Redesigning a minibinder against an N-acetyltransferase domain, swap by swap

The target is an N-acetyltransferase domain-containing protein from Acidobacteriaceae.

Target sequence: MMNNDPSQKLMGRFKIEREGQISYLAYEIDGHKSISLLHTKVAPALRSRGIATELAQMAFEYAKENHLKVEIICPFVYHFLNKHPEYKPLVRTSSAYNPAASTNSR

Starting binder: EEELFADLDEDMLAFIEMIGGNYEEGFRRFRRENAELMSERAARHFRRYYRRFKRLYARLRARFRRR

A model of the two together, with the target as the first chain:
Amino acid sequence: MMNNDPSQKLMGRFKIEREGQISYLAYEIDGHKSISLLHTKVAPALRSRGIATELAQMAFEYAKENHLKVEIICPFVYHFLNKHPEYKPLVRTSSAYNPAASTNSR
Amino acid sequence: EEELFADLDEDMLAFIEMIGGNYEEGFRRFRRENAELMSERAARHFRRYYRRFKRLYARLRARFRRR
């Protein structure tokens, strides 16, 4: 039995069940502030039906409703954003934007 | 055979589509275009995907050359 830290991560999967097959997008919520989208698995028999797109849409709508910023880990979600740029504002910007920032140009 | 294709999950397929056939140039472009949205954790994971892809690609090429 593992000890629980005060700053717990919540782990889960957005799921779609169709024709007895489960497809999912795995996620992790950290500190009530962000959701990390980890990987996508579509049942092989159901490929090419837009299920991975539905899962990504579920994830972004969930993040919007719960005021979470999105960290994208899984490649499919980047692919999704190329086609749905309206969700880009929900994505957490990288630390390259604010790094050791103050060392500055002078 | 199916073990070889078991590495082709949805994420790997999307990765392949995004980087294209010239995969070294494609991966560099992908990182540049998405740098603003890519955390350090994400960058580490994409480097792992890139290594997996190179191994998979080499195996697929060897398979096709055998026959």

All structures and outcomes here are computed predictions of how each sequence change affects the interface, not measurements.

The first design puts asparagine in place of the binder's Glu36, a loop residue whose backbone hydrogen-bonds to that of the target's Ser94. Predicted affinity is essentially unchanged. Asn36 keeps the bond, which needs no particular side chain, and the starting binder remains the parent sequence.

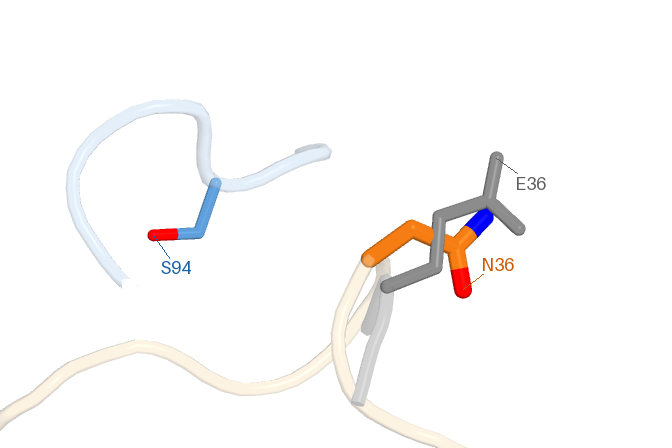
Asparagine in place of Glu36 beside the target's Ser94, with the old side chain gray, the new one orange and target residues blue. Throughout, dashed lines are the polar contacts of just the one model drawn; only those that persist from model to model count as bonds in the text.

Three swaps in the binder's second helix come next: tyrosine in place of Asp11, glutamate in place of Ala14 and glutamine in place of Glu17. On the target, Asp11 hydrogen-bonds to the backbone of Thr40 and Phe76 and touches Pro75, Ala14 lies against Phe76 and His79, and Glu17 hydrogen-bonds to His79. The modelled interface deteriorates. Tyr11 rests on the target's Thr40, Cys74 and Phe76 without those bonds, while Glu14 and Gln17 find no lasting partner. Lost hydrogen bonds are a plausible cause, though no single swap can be blamed, and all are discarded.

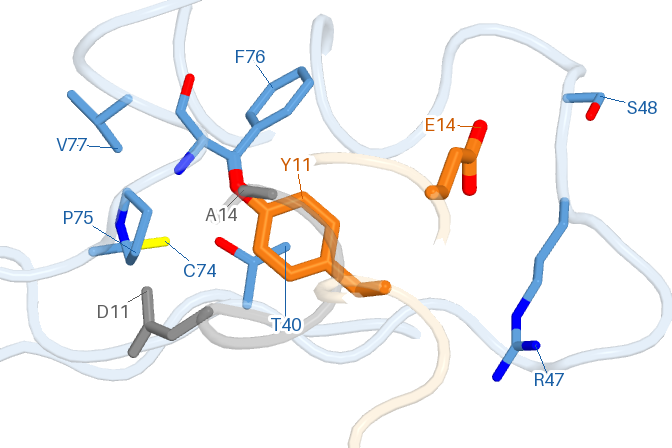
Tyrosine in place of Asp11 and glutamate in place of Ala14 near the target's Thr40, Pro75 and Phe76, with the old binder laid onto the new pose.

The binder's Ser39 sits in a loop and hydrogen-bonds to the target's Glu71. With lysine in its place, computed binding goes down sharply, and the binder has no reliable placement. Although lysine complements glutamate in charge, it is probably too long for a site that a short hydroxyl side chain already reaches. Serine stays.

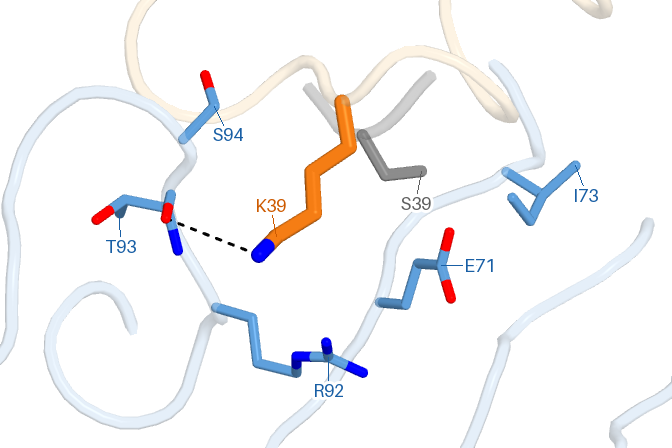
Lysine in place of Ser39, with the target's Glu71, Ile73 and Ser94.

Tyrosine in place of Phe46 adds a hydroxyl to a ring in the binder's fourth helix that lies against the target's Pro75 and Tyr78. This design is predicted to bind worse and is dropped. Tyr46 keeps both contacts and hydrogen-bonds to the backbone of the target's Ile73 and Cys74, but the binder's Ala42 loses touch with Ile73. The extra bulk and polarity may cost more than the new bonds return.

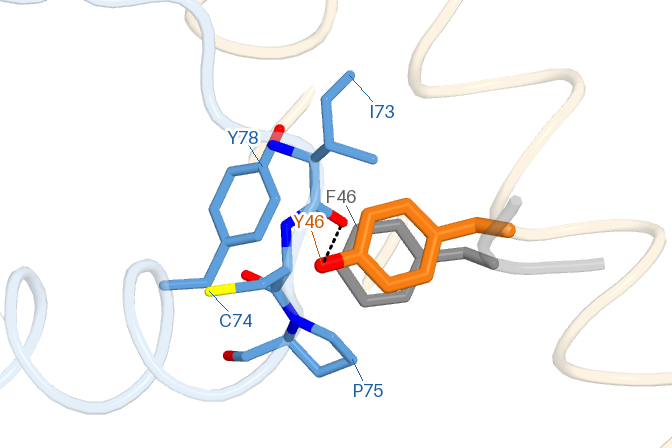
Tyrosine in place of Phe46, among the target's Ile73, Cys74, Pro75 and Tyr78.

Another design combines arginine in place of the binder's Glu10, leucine in place of Glu36 and alanine in place of Phe46. Glu10 touches the target's Val42 and forms a salt bridge with its Arg47, while the other two meet Ser94 and the Pro75 and Tyr78 patch. Predicted affinity decreases, and the pose is too uncertain to read. Charge repulsion at position 10 or a cavity at 46 could be responsible. None of the swaps is kept.

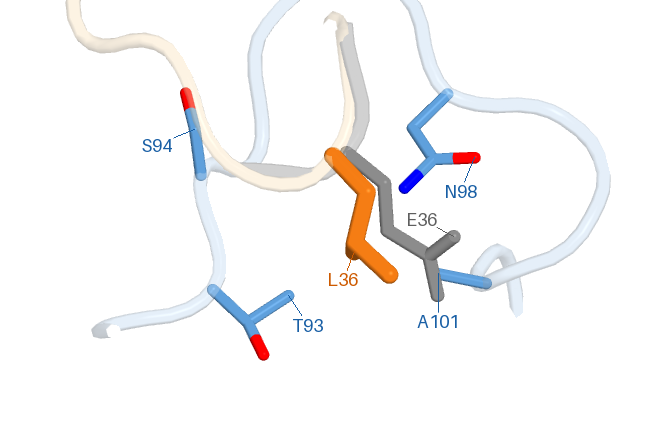
Leucine in place of Glu36, near the target's Thr93 and Ser94.

Leucine goes in place of the binder's Arg41, which forms a salt bridge with the target's Glu28 and leans on its Ile73. Computed binding goes down, with no dependable pose. Leucine could supply nonpolar contact but cannot pair with a carboxylate, so the charge likely matters. Arginine is retained.

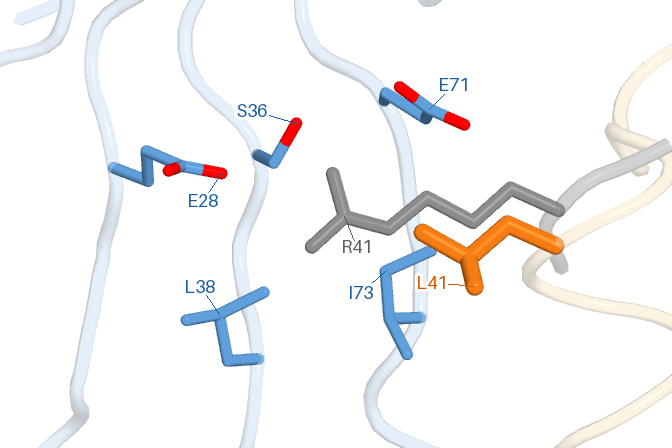
Leucine in place of Arg41, with the target's Glu28, Glu71 and Ile73.

One helical turn along, the binder's His45 also leans on the target's Ile73. Glycine in its place leaves predicted affinity about level. Gly45 makes no lasting contact, suggesting that the histidine contributes little. The parent sequence stays as it is.

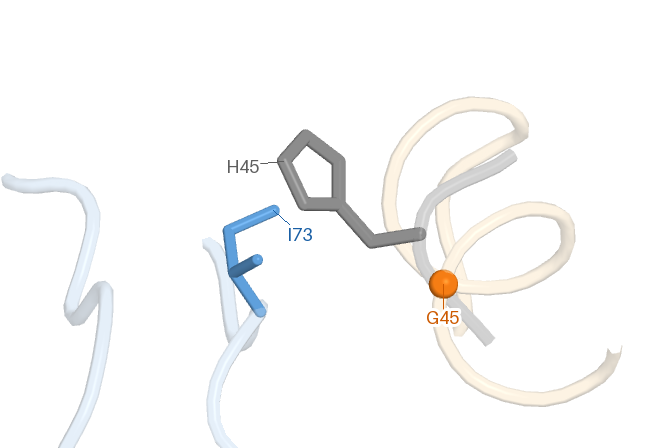
Glycine in place of His45, beside the target's Ile73.

Glycine in place of the binder's Ala42 removes a methyl group that touches the same target Ile73. The modelled interface improves, and this design becomes the parent sequence. Gly42 only grazes the target's Glu71, Ile72, Ile73 and Tyr78. The binder's Met38 now reaches Tyr78, while its Asn34 leaves that ring and its Glu17 loses the bond to the target's His79. Glycine usually destabilizes a helix, but here the extra room may let the binder settle more comfortably.

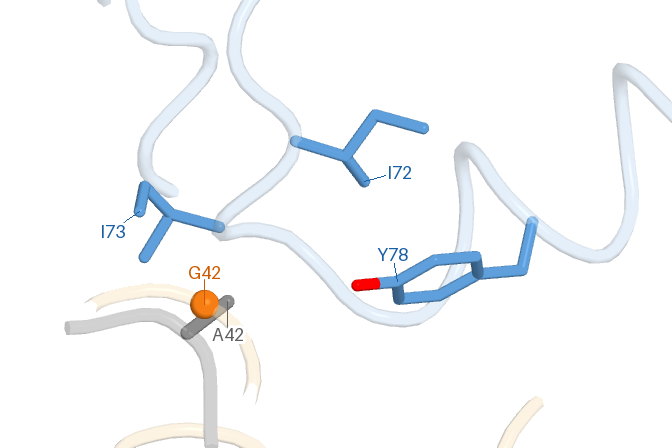
Glycine in place of Ala42, facing the target's Ile72, Ile73 and Tyr78.

Arg31, in the binder's third helix, has no lasting contact with the target. With methionine in its place, computed binding holds steady. Met31 finds no partner either, and the swap is not adopted.

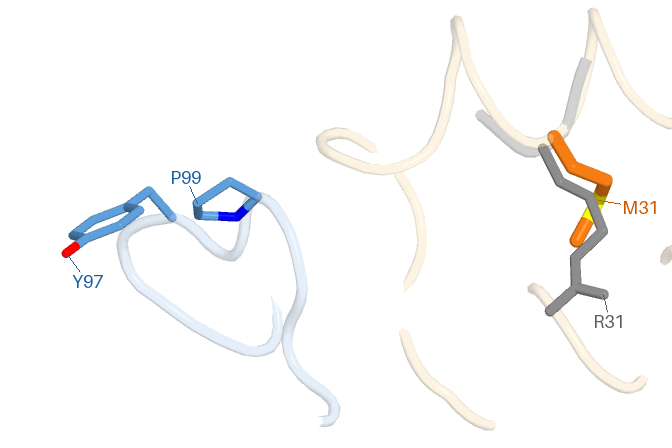
Methionine in place of Arg31, with the target's Tyr97 and Pro99.

Next comes tyrosine in place of the binder's Arg41, which now forms salt bridges with the target's Glu28 and Glu71, touches Ile73 and lies near the like-charged Lys9. Predicted affinity decreases steeply, and no trustworthy pose emerges. As with leucine, an uncharged side chain seems a poor match for these acidic residues. The swap is discarded.

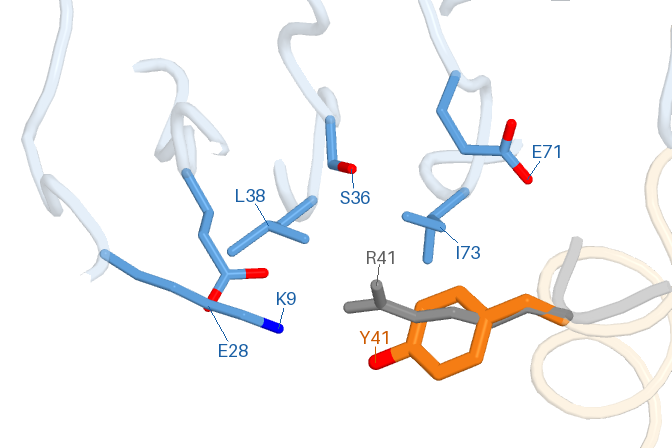
Tyrosine in place of Arg41, with the target's Lys9, Glu28, Glu71 and Ile73.

The following design has isoleucine in place of the binder's Leu13, methionine in place of Arg31 and glutamine in place of Ser39. Leu13 just brushes the target's Arg47, Arg31 has no steady partner, and Ser39 bonds to the target's Glu71. It is predicted to bind much worse, lacks a reliable pose and is set aside. Glutamine is the natural suspect, since another long side chain fared badly at 39, but it is not tested alone.

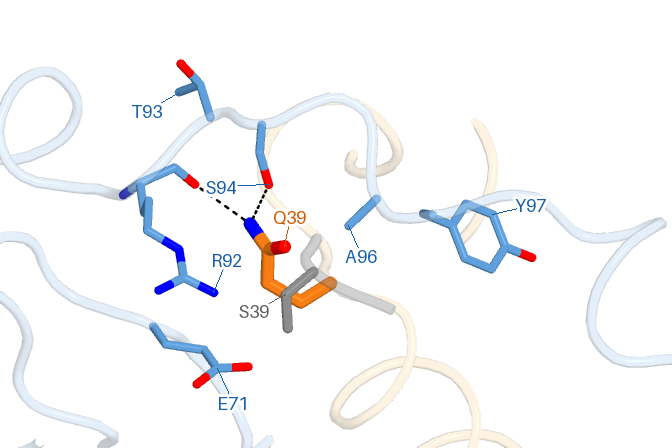
Glutamine in place of Ser39, near the target's Glu71, Arg92 and Ser94.

Glycine in place of the binder's Asp7 is then combined with valine in place of Leu37 and methionine in place of Phe46. Asp7 has no lasting contact, Leu37 lies on the target's Lys88 and Val91, and Phe46 on its Pro75 and Tyr78. Computed binding goes up, and all three swaps enter the parent sequence. Gly7 remains free, Met46 keeps the ring's partners, and Val37 adds the target's Ile72, Tyr78 and Leu81. The binder's Asn34 returns to Tyr78, though its Glu10 loses the salt bridge to the target's Arg47. Slimmer nonpolar side chains may nest better here, but the credit cannot be divided.

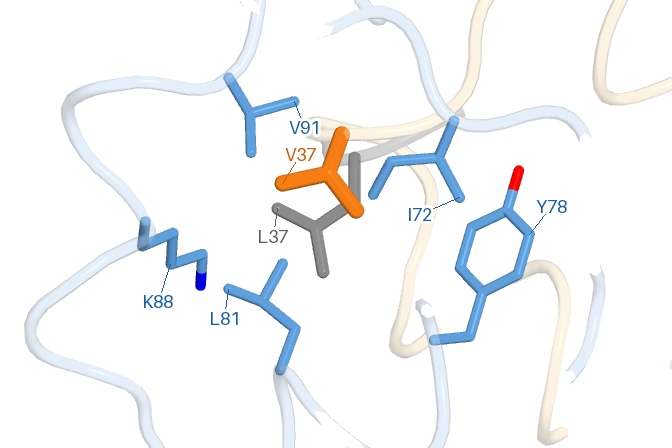
Valine in place of Leu37, among the target's Ile72, Tyr78, Leu81, Lys88 and Val91.

In the binder's second helix, valine goes in place of Ala14, lysine in place of Glu17 and phenylalanine in place of Met18. On the target, Ala14 touches Phe76, Glu17 grazes His79, and Met18 spans Pro75, Tyr78 and His79. The modelled interface deteriorates. None of the new residues holds a contact, perhaps because bulkier side chains keep the helix from lying close. The parent sequence is unchanged.

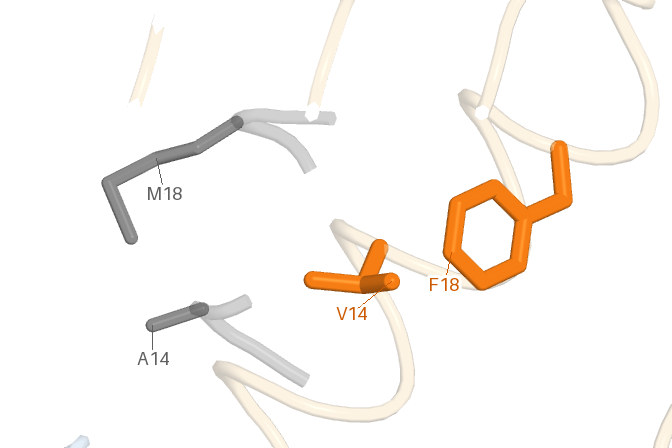
Valine in place of Ala14 and phenylalanine in place of Met18, with the old binder laid onto the new pose.

Threonine in place of the binder's Ser39 adds a methyl group beside the hydroxyl that bonds to the target's Glu71. Predicted affinity increases, making this the new parent sequence. Thr39 preserves that bond, and the binder's Glu36 regains its backbone bond to the target's Ser94. Unlike lysine or glutamine, threonine keeps a short reach, and its branching may steady the loop.

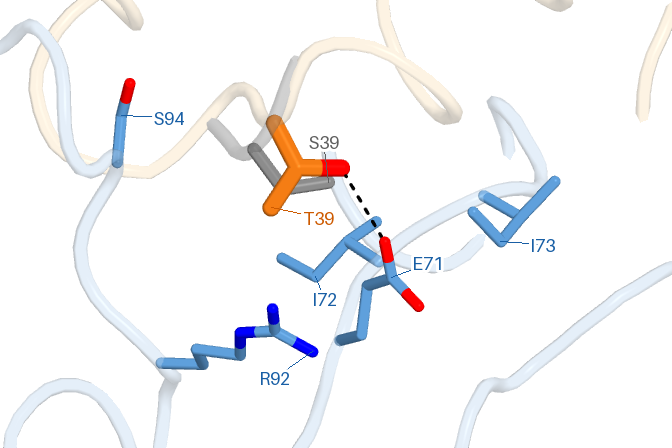
Threonine in place of Ser39, with the target's Glu71, Ile73 and Ser94.

Methionine in place of the binder's Arg31, still without a steady target partner, is tried on this parent sequence. This time computed binding goes down, and the swap is left out. Met31 makes no lasting contact, yet the binder's Ala14 and Glu17 lose the target's His79, and its Glu36 loses the bond to Ser94. The contacts do not reveal why, but a swap's effect can evidently depend on the surrounding sequence.

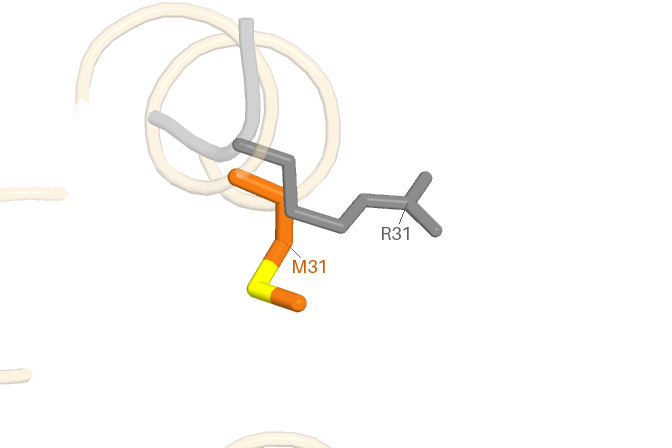
Methionine in place of the binder's Arg31.

Isoleucine in place of Leu60 alters a spot far along the binder's fourth helix that has no lasting target contact. The design is predicted to bind about as well. Ile60 likewise stays clear of the target, and leucine is kept.

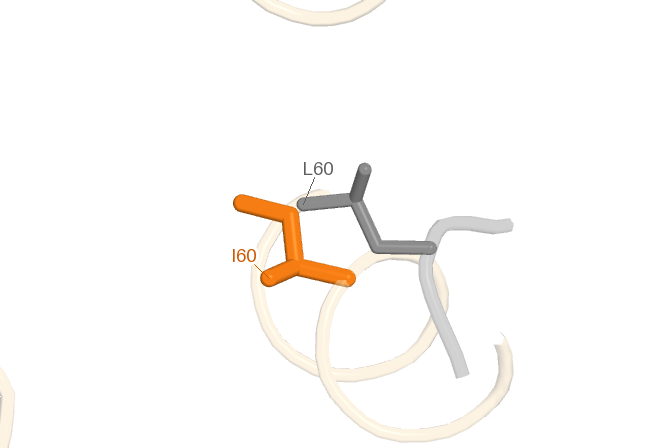
Isoleucine in place of the binder's Leu60.

At the start of that helix, proline goes in place of the binder's Glu40, also without a steady partner. The modelled interface is much the same. Pro40 merely brushes the target's Ser94, and proline is often tolerated in a helix's first turn. The swap is not carried forward.

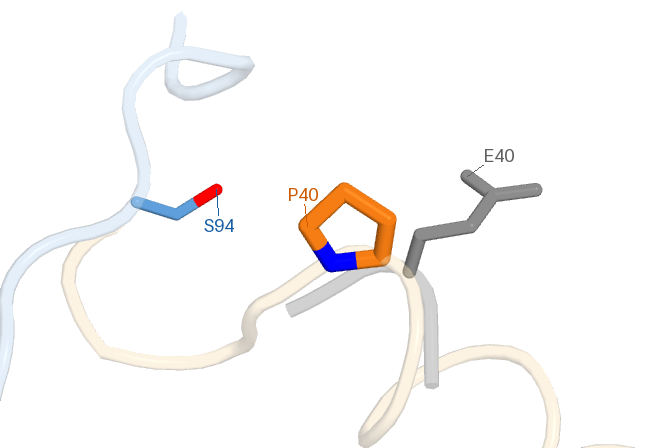
Proline in place of Glu40, near the target's Ser94.

A further design puts isoleucine in place of the binder's Asn34, lysine in place of Arg41 and leucine in place of His45. On the target, Asn34 touches Tyr78, Arg41 pairs with Glu28 and Glu71, and both Arg41 and His45 lean on Ile73. Predicted affinity decreases greatly, leaving no credible pose, and the swaps are discarded. Lysine keeps the charge but may not bridge the glutamates as arginine's broad guanidinium group does, although the other swaps could also be responsible.

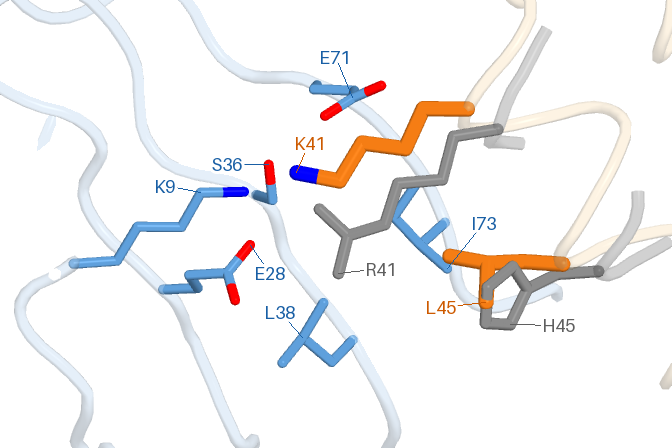
Lysine in place of Arg41 and leucine in place of His45 near the target's Glu28, Glu71 and Ile73, with the variant laid onto the earlier design's pose.

The best design overall carries Gly7, Val37, Thr39, Gly42 and Met46. It is predicted to bind far better than the starting binder, with a confidently modelled interface.

Final binder: EEELFAGLDEDMLAFIEMIGGNYEEGFRRFRRENAEVMTERGARHMRRYYRRFKRLYARLRARFRRR

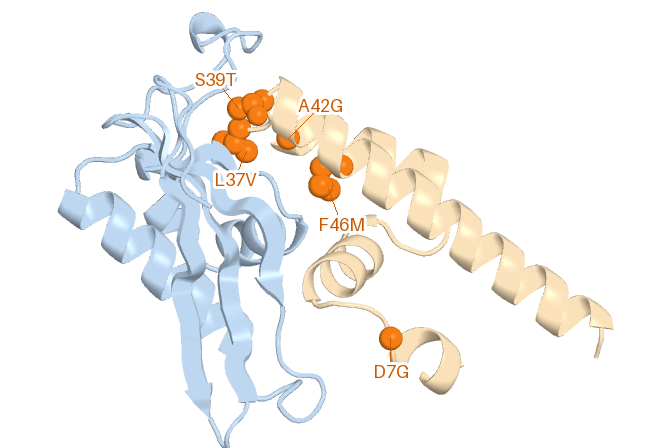
The final complex, with the target pale blue, the binder pale orange and the side chains that differ from the start as orange spheres.

Against this target, the predictions favor a binder that meets the acidic Glu28 and Glu71 with arginine at position 41, and offers Glu71 a short hydroxyl side chain at 39, preferably threonine. They favor glycine at binder position 42, facing the target's Ile73, and compact or flexible nonpolar residues around the target's Pro75, Tyr78 and Val91. The binder's Met18, Val37 and Met46 fill that role, though none is tested alone.

In the final model, the binder's Glu10 again pairs with the target's Arg47, its Asp11 bonds to the backbone of the target's Thr40 and Phe76, and its small Ala14 lies against Phe76 and His79. These look worth preserving, on the evidence of combined swaps only. Binder positions 36, 40, 45 and 60 each tolerate the one swap tried alone there. The predictions argue against long side chains at 39, replacing Arg41, tyrosine at 46, and added bulk on the contact face of the second helix.